The target is an LprI family lysozyme inhibitor from an unclassified Methylobacter: MLNHKYILTIFLLLTANFVQAEVSAPSFNCKKATTAVEKTICANDTLARLDRKLGEIWKGFIDASNNDTFISRLRQDQARWIKLRDKCKNDIDCISSAYQQRLAVLGADKKLSVFAGQYEKKDIGIMTVYPTGNKNYLISIQTADPEQGAWTCEITGTATENGNQLLVTVGSDHFTARSIDADTITIDPNTEAFKVAENNCGLNGGFFYTYRKIDWQVSR

The starting design is a 67-residue minibinder: MDEEEIKEMKKILKILMKAMRILYKMLKNGELNPEEREKIKEILKELSKLYQQIQDIIEEEEEERER

The predicted pose of the binder on its target:
């Protein structure tokens, strides 16, 4: 029969290991942390969990598309946010607030944005709507000819929410996307949309479809 | 609505899209007087509305079938 000393020692080791196994690492390598904010995140379990959650949402947007221009703009937006976060230095409450506001923007709560998410038109293409805050978005649309593979479209734009619509800008051109319901966005074929297609699609290509939201890549 | 009717409506959408592209090309490249230009713009607008109405019907029917 094990004496009390070994039983308590074994229990303390098991609980210590169990507690350490429940601590989430942040999305970056803490051995390479150099800034005051990074070191603070690595030392604080709550901040590390917030960073991990944000990193998963962020990776979900990045992985949703192979549109290099869109991905580059996502990286620029994330870099701008990181600069704002880093102004917090070692202030835990400042960092926590920055993460919670960023998580709200990126659509961790679906009630805050009807538009944010990944959408598809089966067999034709995908649309990714990335929220940048203040009712603004980056949008990617990639479609291809489902029958013959004769054309593709690749659209990268910025968008502003106005009611149930997104007013999308693509270079010097524009079009409107409209929400039918919480999970459905449609793009009507009109003069503005045809001009965008002419400049961003192969001959006879288009993106004038109804797109349905698919499961967001955020883990529960 | 049955699958054959949905298929026929999808064929109508393809025809409407072809018609709208022709009208767009006429507006962009055509030698149209102002009266002709306004008439073509109006026709394109009406075809776009019809296209959207048919698309909405198809989407509702496909949603019900997925249940």
């Amino acid at each position: 029969m094990l004496n009390h000393k070994y039983i308590l020692t074994i229990f303390l080791l098991l609980t210590a290991n169990f507690v350490q196994a429940e601590v989430s690492a942040p999305s970056f390598n803490c051995k390479k942390a150099t800034t005051a904010v990074e070191k603070t995140i690595c030392a604080n379990d709550t901040l590390a969990r917030l960073d991990r959650k944000l990193g998963e949402i962020w990776k979900g947007f990045i992985d949703a598309s192979n549109n290099d221009t869109f991905i580059s703009r996502l990286r620029q937006d994330q870099a701008r946010w990181i600069k704002l976060r880093d102004k917090c230095k070692n202030d835990i409450d400042c960092i926590s607030s920055a993460y919670q506001q960023r998580l709200a923007v990126l659509g961790a709560d679906k009630k805050l944005s009807v538009f944010a998410g990944q959408y598809e038109k089966k067999d034709i293409g995908i649309m990714t709507v990335y929220p940048t805050g203040n009712k603004n978005y980056l949008i990617s649309i990639q479609t291809a000819d489902p029958e013959q593979g004769a054309w593709t479209c690749e659209i990268t734009g910025t968008a502003t929410e106005n009611g149930n619509q997104l007013l999308v800008t693509v270079g010097s051109d524009h079009f409107t996307a409209r929400s039918i319901d919480a999970d459905t966005i449609t793009i009507d074929p009109n003069t503005e949309a045809f001009k965008v297609a002419e400049n961003n699609c192969g001959l006879n290509g288009g993106f004038f479809y109804t797109y349905r939201k698919i499961d967001w890549q955020v883990s529960r | 609505m049955d699958e054959e009717e949905i298929k026929e409506m999808k064929k109508i959408l393809k025809i409407l899209m072809k018609a709208m592209r022709i009208l767009y090309k006429m507006l962009k490249n055509g030698e149209l007087n102002p009266e002709e230009r306004e008439k073509i713009k109006e026709i394109l607008k009406e075809l776009s509305k019809l296209y959207q109405q048919i698309q909405d019907i198809i989407e509702e029917e496909e949603e019900e079938r997925e249940r």

The target site includes hydrophobic Pro189, Phe194 and Phe208, basic Lys121 and Arg212, and acidic Glu147, Asp188 and Glu198. The binder meets it with two helices and serves as the first baseline. All structures and binding effects described here are computed, not measured.

When M20D and S48M are applied, predicted binding weakens sharply. In the baseline, binder Met20 rests against target Pro189 and Phe194, and binder Ser48 hydrogen-bonds to the Pro189 backbone. The mutant cannot be placed reliably, perhaps because it buries a charge and removes that bond.

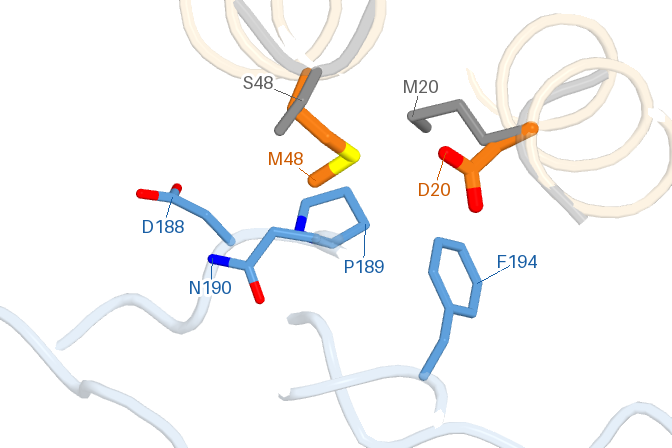
S48M and M20D laid onto the earlier pose near target Pro189 and Phe194, with old side chains gray, new ones orange and target residues blue. Throughout, dashed lines are the polar contacts of just the one model drawn; some don't hold up in repeat predictions, and the text doesn't count them.

The M17Y/Y24L mutant is predicted to bind far more weakly than the baseline. Binder Met17 lies against target Phe194 and Phe208, while binder Tyr24 covers Thr191, Phe194 and Lys195 and hydrogen-bonds to Glu198. No dependable complex emerges; crowding at 17 or the lost ring and hydroxyl at 24 could be responsible.

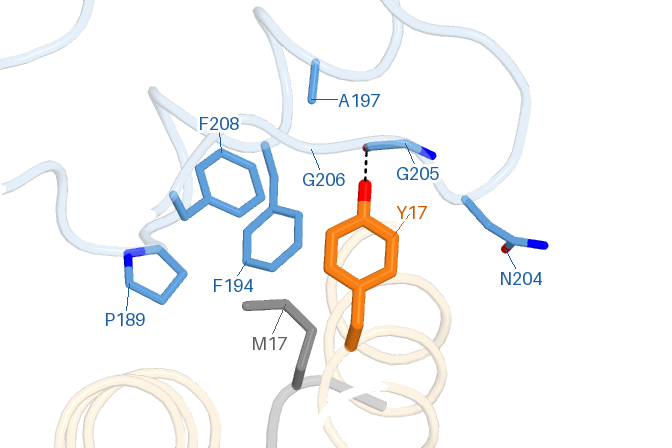
M17Y near target Phe194, Gly206 and Phe208.

For M20L with I54V, the computed effect on binding is positive. Binder Leu20 keeps methionine's contacts with target Pro189 and Phe194, position 54 stays off the interface, and binder Leu44 now reaches Asn190. The less flexible leucine may suit this hydrophobic patch, though the contacts explain little. Both mutations enter the baseline.

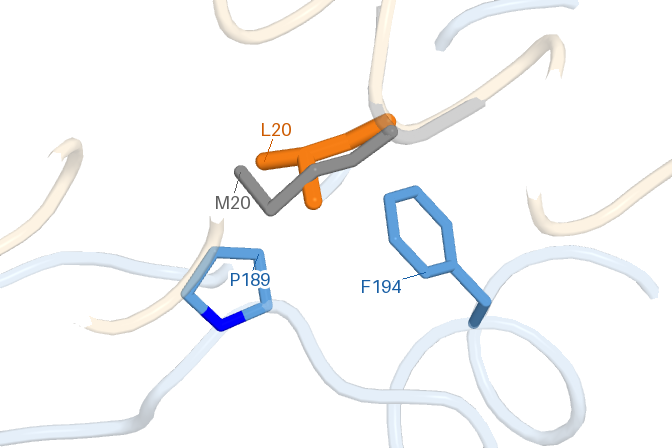
M20L beside target Pro189 and Phe194.

Predicted affinity after Q52F and Q55L stands far below the baseline's. Binder Gln52 hydrogen-bonds to target Thr186 and Thr210, and binder Gln55 grazes Phe208, Tyr209 and Thr210. The mutant's placement is uncertain, possibly because its nonpolar side chains leave these threonines without partners.

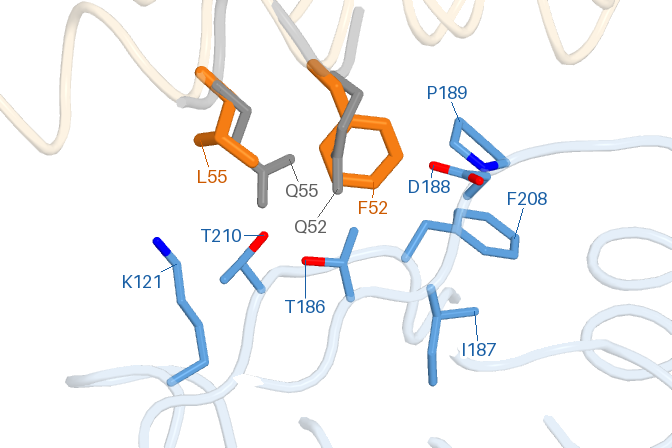
Q52F and Q55L near target Thr186, Phe208 and Thr210.

With Y51V and E59R, the binder is expected to bind much less readily. Valine removes the ring that binder Tyr51 sets against target Pro189, and arginine puts a positive charge where binder Glu59 pairs with Lys121 and Arg212. Either could explain why no reliable binding mode appears.

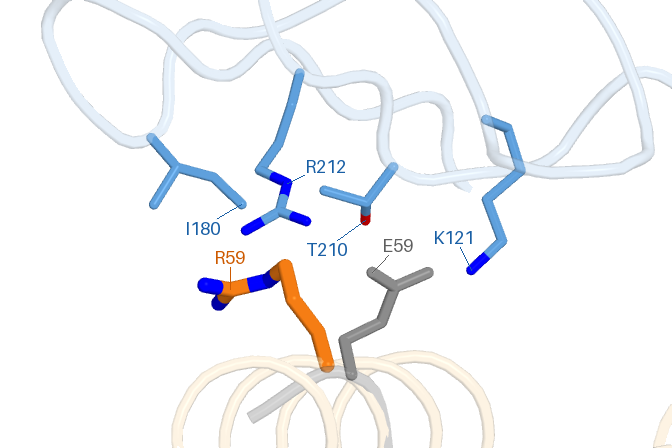
E59R near target Lys121 and Arg212.

When L44F and Q55D are applied, modelled binding strengthens greatly. Binder Leu44 reaches only target Asn190, whereas Phe44 spreads over Pro189, Asn190, Thr191 and Phe194. Binder Asp55 replaces a glancing contact with a salt bridge to Lys121 and hydrogen bonds to the Thr210 side chain and backbone. Binder Tyr51 also engages Phe208, and Met17 shifts from Phe194 to Tyr209. Better packing and charge pairing may both contribute, and both mutations are carried forward.

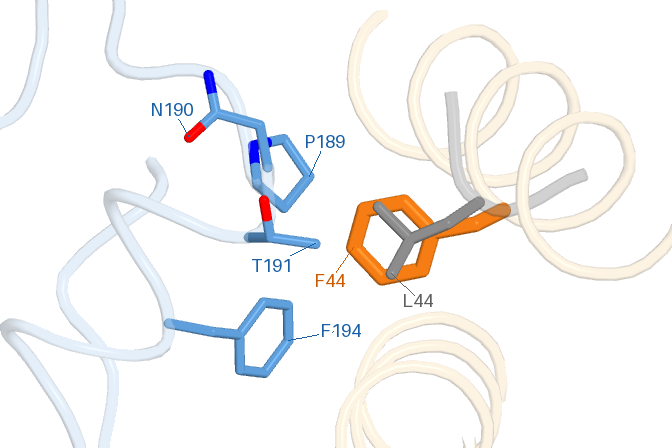
L44F beside target Pro189, Asn190, Thr191 and Phe194.

The F44M/E66W mutant has far weaker predicted binding than this baseline. Binder Met44 keeps much of the ring's footprint but misses target Pro189, as do binder Ser48 and Tyr51. Binder Trp66 only brushes Lys122, with which glutamate forms a salt bridge. The cost could arise at either site.

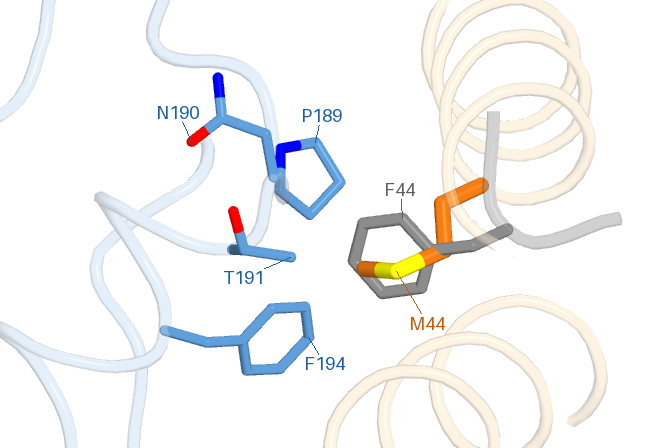
F44M near target Pro189, Thr191 and Phe194.

For Y24F with F44L, the computed effect is strongly negative. Lacking the hydroxyl, binder Phe24 touches target Glu198 but cannot hydrogen-bond to it. Binder Leu44 retreats to Asn190 alone, and Tyr51 releases Phe208. Both helices thus appear to lose some hold.

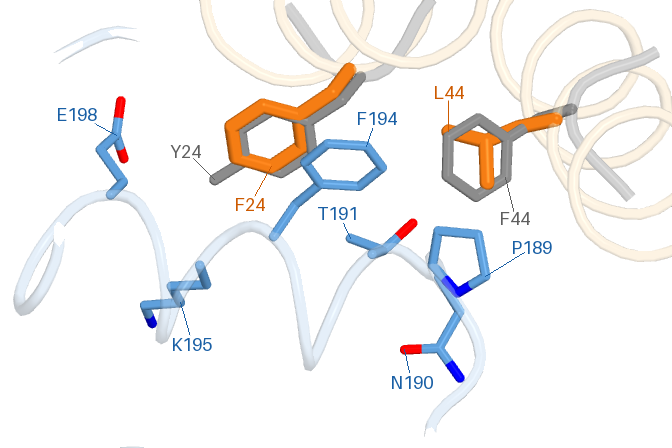
Y24F and F44L near target Asn190, Phe194 and Glu198.

Predicted affinity after K14P and E63Q stands about level with the baseline's. Binder Pro14 gives up lysine's salt bridge to target Glu147, and binder Gln63 trades a salt bridge with Arg212 for a hydrogen bond and packing. Neither ion pair seems essential, even though proline usually strains a helix. The baseline is retained.

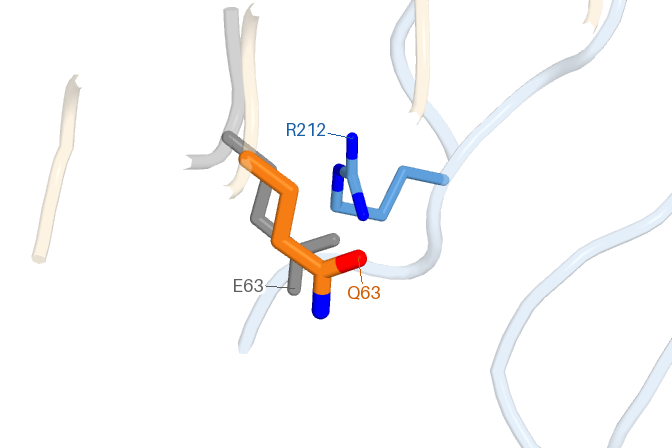
E63Q beside target Arg212.

With F44K and D56E, the binder is expected to bind much as before. Binder Lys44 exchanges the ring's broad contact for a hydrogen bond to target Thr191. Binder residue 56 gives up its hydrogen bond to Thr210 and, as the longer glutamate, pairs with Arg178 and touches Ile180. These gains may offset the lost packing, and the baseline stays.

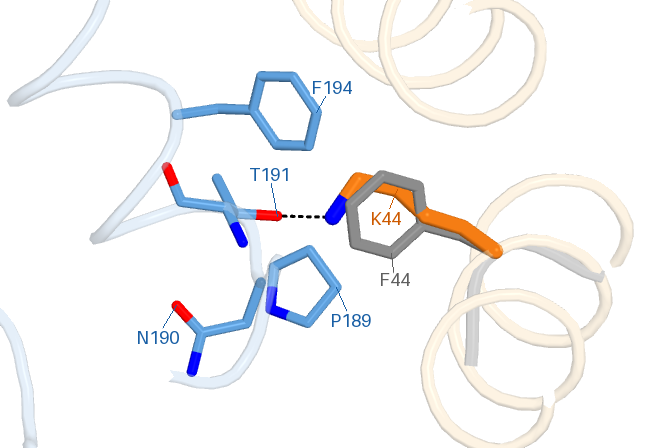
F44K near target Thr191 and Phe194.

When F44H and E62A are applied, predicted binding weakens substantially. Binder His44 still meets target Asn190, Thr191 and Phe194, but not Pro189. Binder Ala62 loses glutamate's slight contact with Lys122, and the salt bridge from binder Glu66 to that lysine also disappears. These modest changes do not fully explain so large a drop.

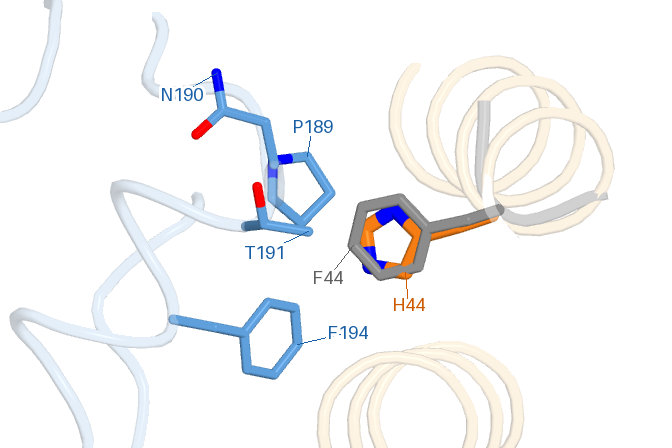
F44H near target Pro189, Thr191 and Phe194.

The E59K/E63K mutant is modelled as binding far more weakly than the baseline. Binder Lys59 lies against target Thr184 and Thr210 without glutamate's bridges to Lys121 and Arg212. Binder Lys63 likewise loses its bridge and only skims Arg212. Positive charges probably suit this basic patch poorly.

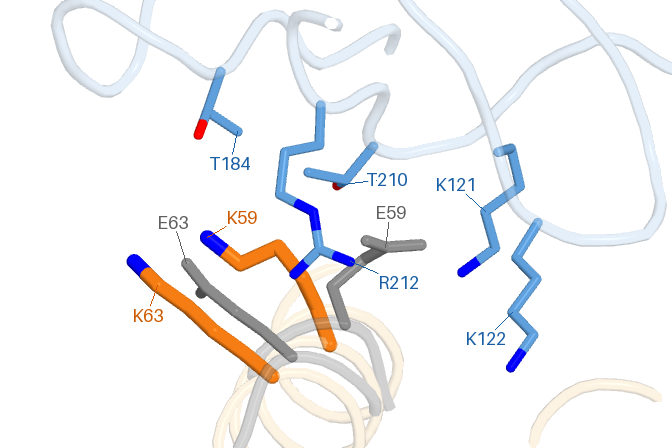
E59K and E63K near target Lys121, Thr210 and Arg212.

For D55M with E59W, the computed outcome is a large loss of binding. Binder Met55 touches target Tyr209, and binder Trp59 touches Thr184 and Thr210. The salt bridges to Lys121 and Arg212 vanish, along with the hydrogen bonds from Asp55 to Thr210. Nonpolar contact apparently cannot replace this polar network.

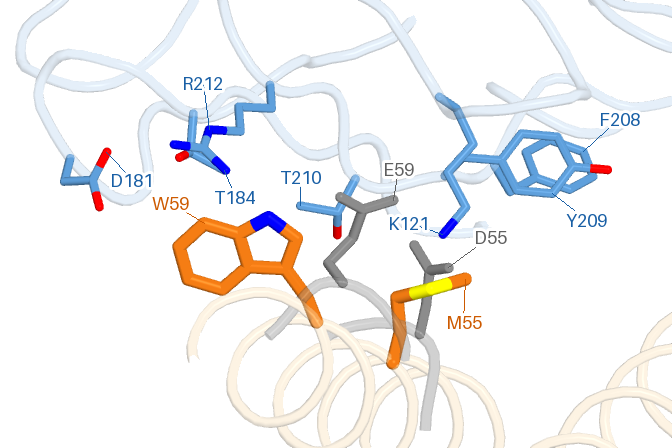
E59W and D55M near target Lys121, Tyr209, Thr210 and Arg212.

Predicted affinity after K18I and Q52K stands above the baseline's. Binder position 18, previously clear of the target, now grazes Asn204. Binder Lys52 keeps glutamine's hydrogen bond to target Thr186, drops the one to Thr210, and adds a salt bridge to Asp188 and contact with Pro189. Binder Lys10 also engages Lys122 and Asp123, and Lys11 reaches Glu147. The added charge pairing plausibly helps, although neither mutation is tested alone. Both join the baseline.

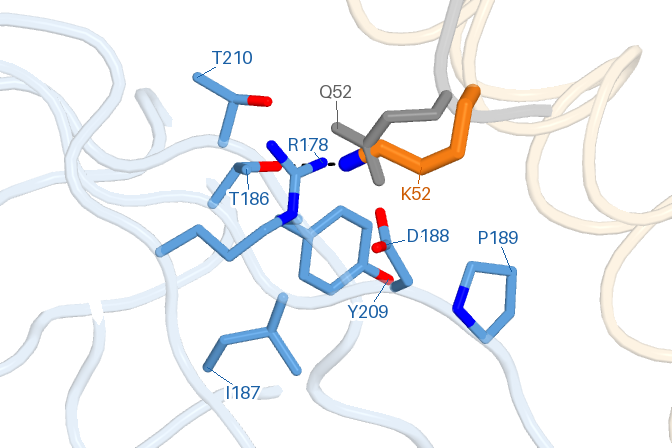
Q52K near target Thr186, Asp188 and Pro189.

With L13R and E59D, the binder is expected to bind about as readily as before. Binder Arg13 preserves leucine's contact with target Tyr209 but brings a like charge near Lys121. The shorter binder Asp59 still pairs with Lys121 while losing Arg212 and Thr210, and the new contacts of binder Lys10 and Lys11 lapse. Keeping an acid at 59 may be what matters. Neither mutation is kept.

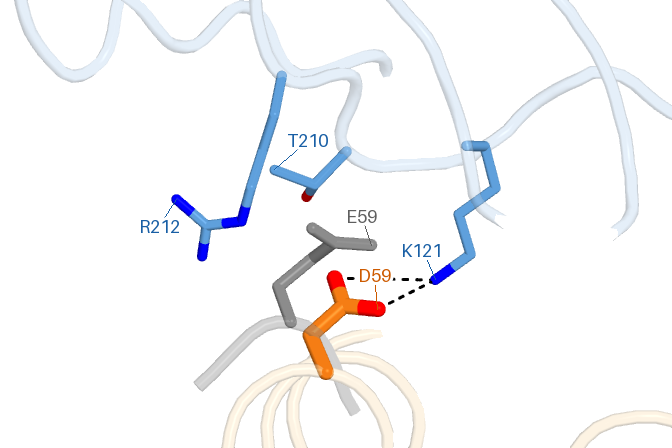
E59D near target Lys121, Thr210 and Arg212.

When L20M and F44D are applied, predicted binding falls steeply. Binder Met20 touches target Pro189 and Phe194 just as leucine does, but binder Asp44 abandons Asn190, Thr191 and Phe194. A short acid seems ill suited to that surface, though the reversion at 20 may share the cost.

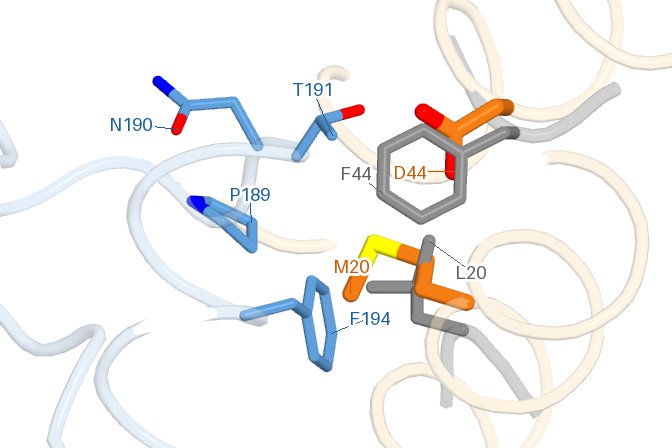
L20M and F44D near target Pro189, Asn190, Thr191 and Phe194.

The F44L/R65D mutant has weaker predicted binding than the baseline. Binder Leu44 retains target Phe194 but loses Asn190 and Thr191, and binder Tyr24 no longer hydrogen-bonds to Glu198. Position 65 makes no lasting target contact in either form, so the smaller side chain at 44 is the likelier cause.

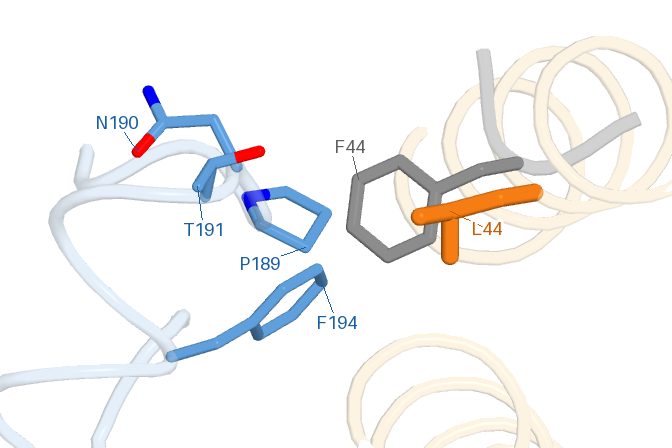
F44L near target Asn190, Thr191 and Phe194.

The best design carries K18I, M20L, L44F, Q52K, I54V and Q55D. Its modelled interface is confident, and it is predicted to bind far better than the starting design: MDEEEIKEMKKILKILMIALRILYKMLKNGELNPEEREKIKEIFKELSKLYKQVDDIIEEEEEERER

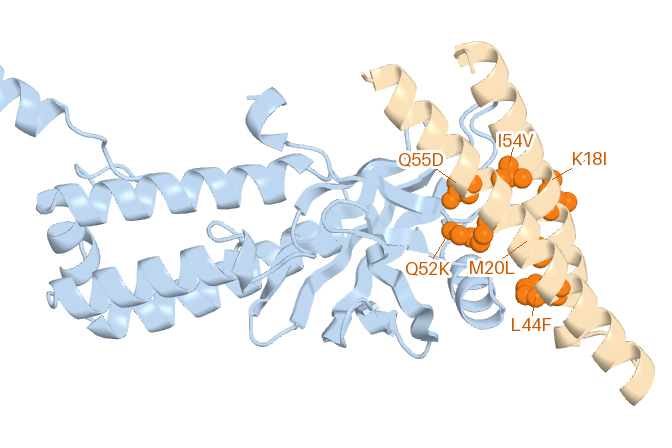
The final complex, with the target pale blue, the binder pale orange and side chains that differ from the start as orange spheres.

The predictions favor a hydrophobic center over target Pro189, Phe194 and Phe208, supplied by binder Met17, Leu20, Phe44 and Tyr51. Around it, binder Tyr24 hydrogen-bonds to Glu198, Ser48 to the Pro189 backbone and Arg21 to the Gly205 backbone. Phenylalanine is the best-supported choice at 44. Mutants with methionine, leucine, histidine or aspartate there fare worse, while lysine holds level alongside D56E.

The models also favor matched charges: aspartate at binder position 55 for target Lys121 and Thr210, an acid at 59 for Lys121 and ideally Arg212, and lysine at 52 for Asp188. Binder positions 14 and 63 appear more tolerant. The predictions argue against an acid at 20, basic or bulky residues at 59, nonpolar residues at 52 and 55, and loss of the Tyr24 hydroxyl. Because the mutations are all tested in pairs, each single-position preference remains an inference.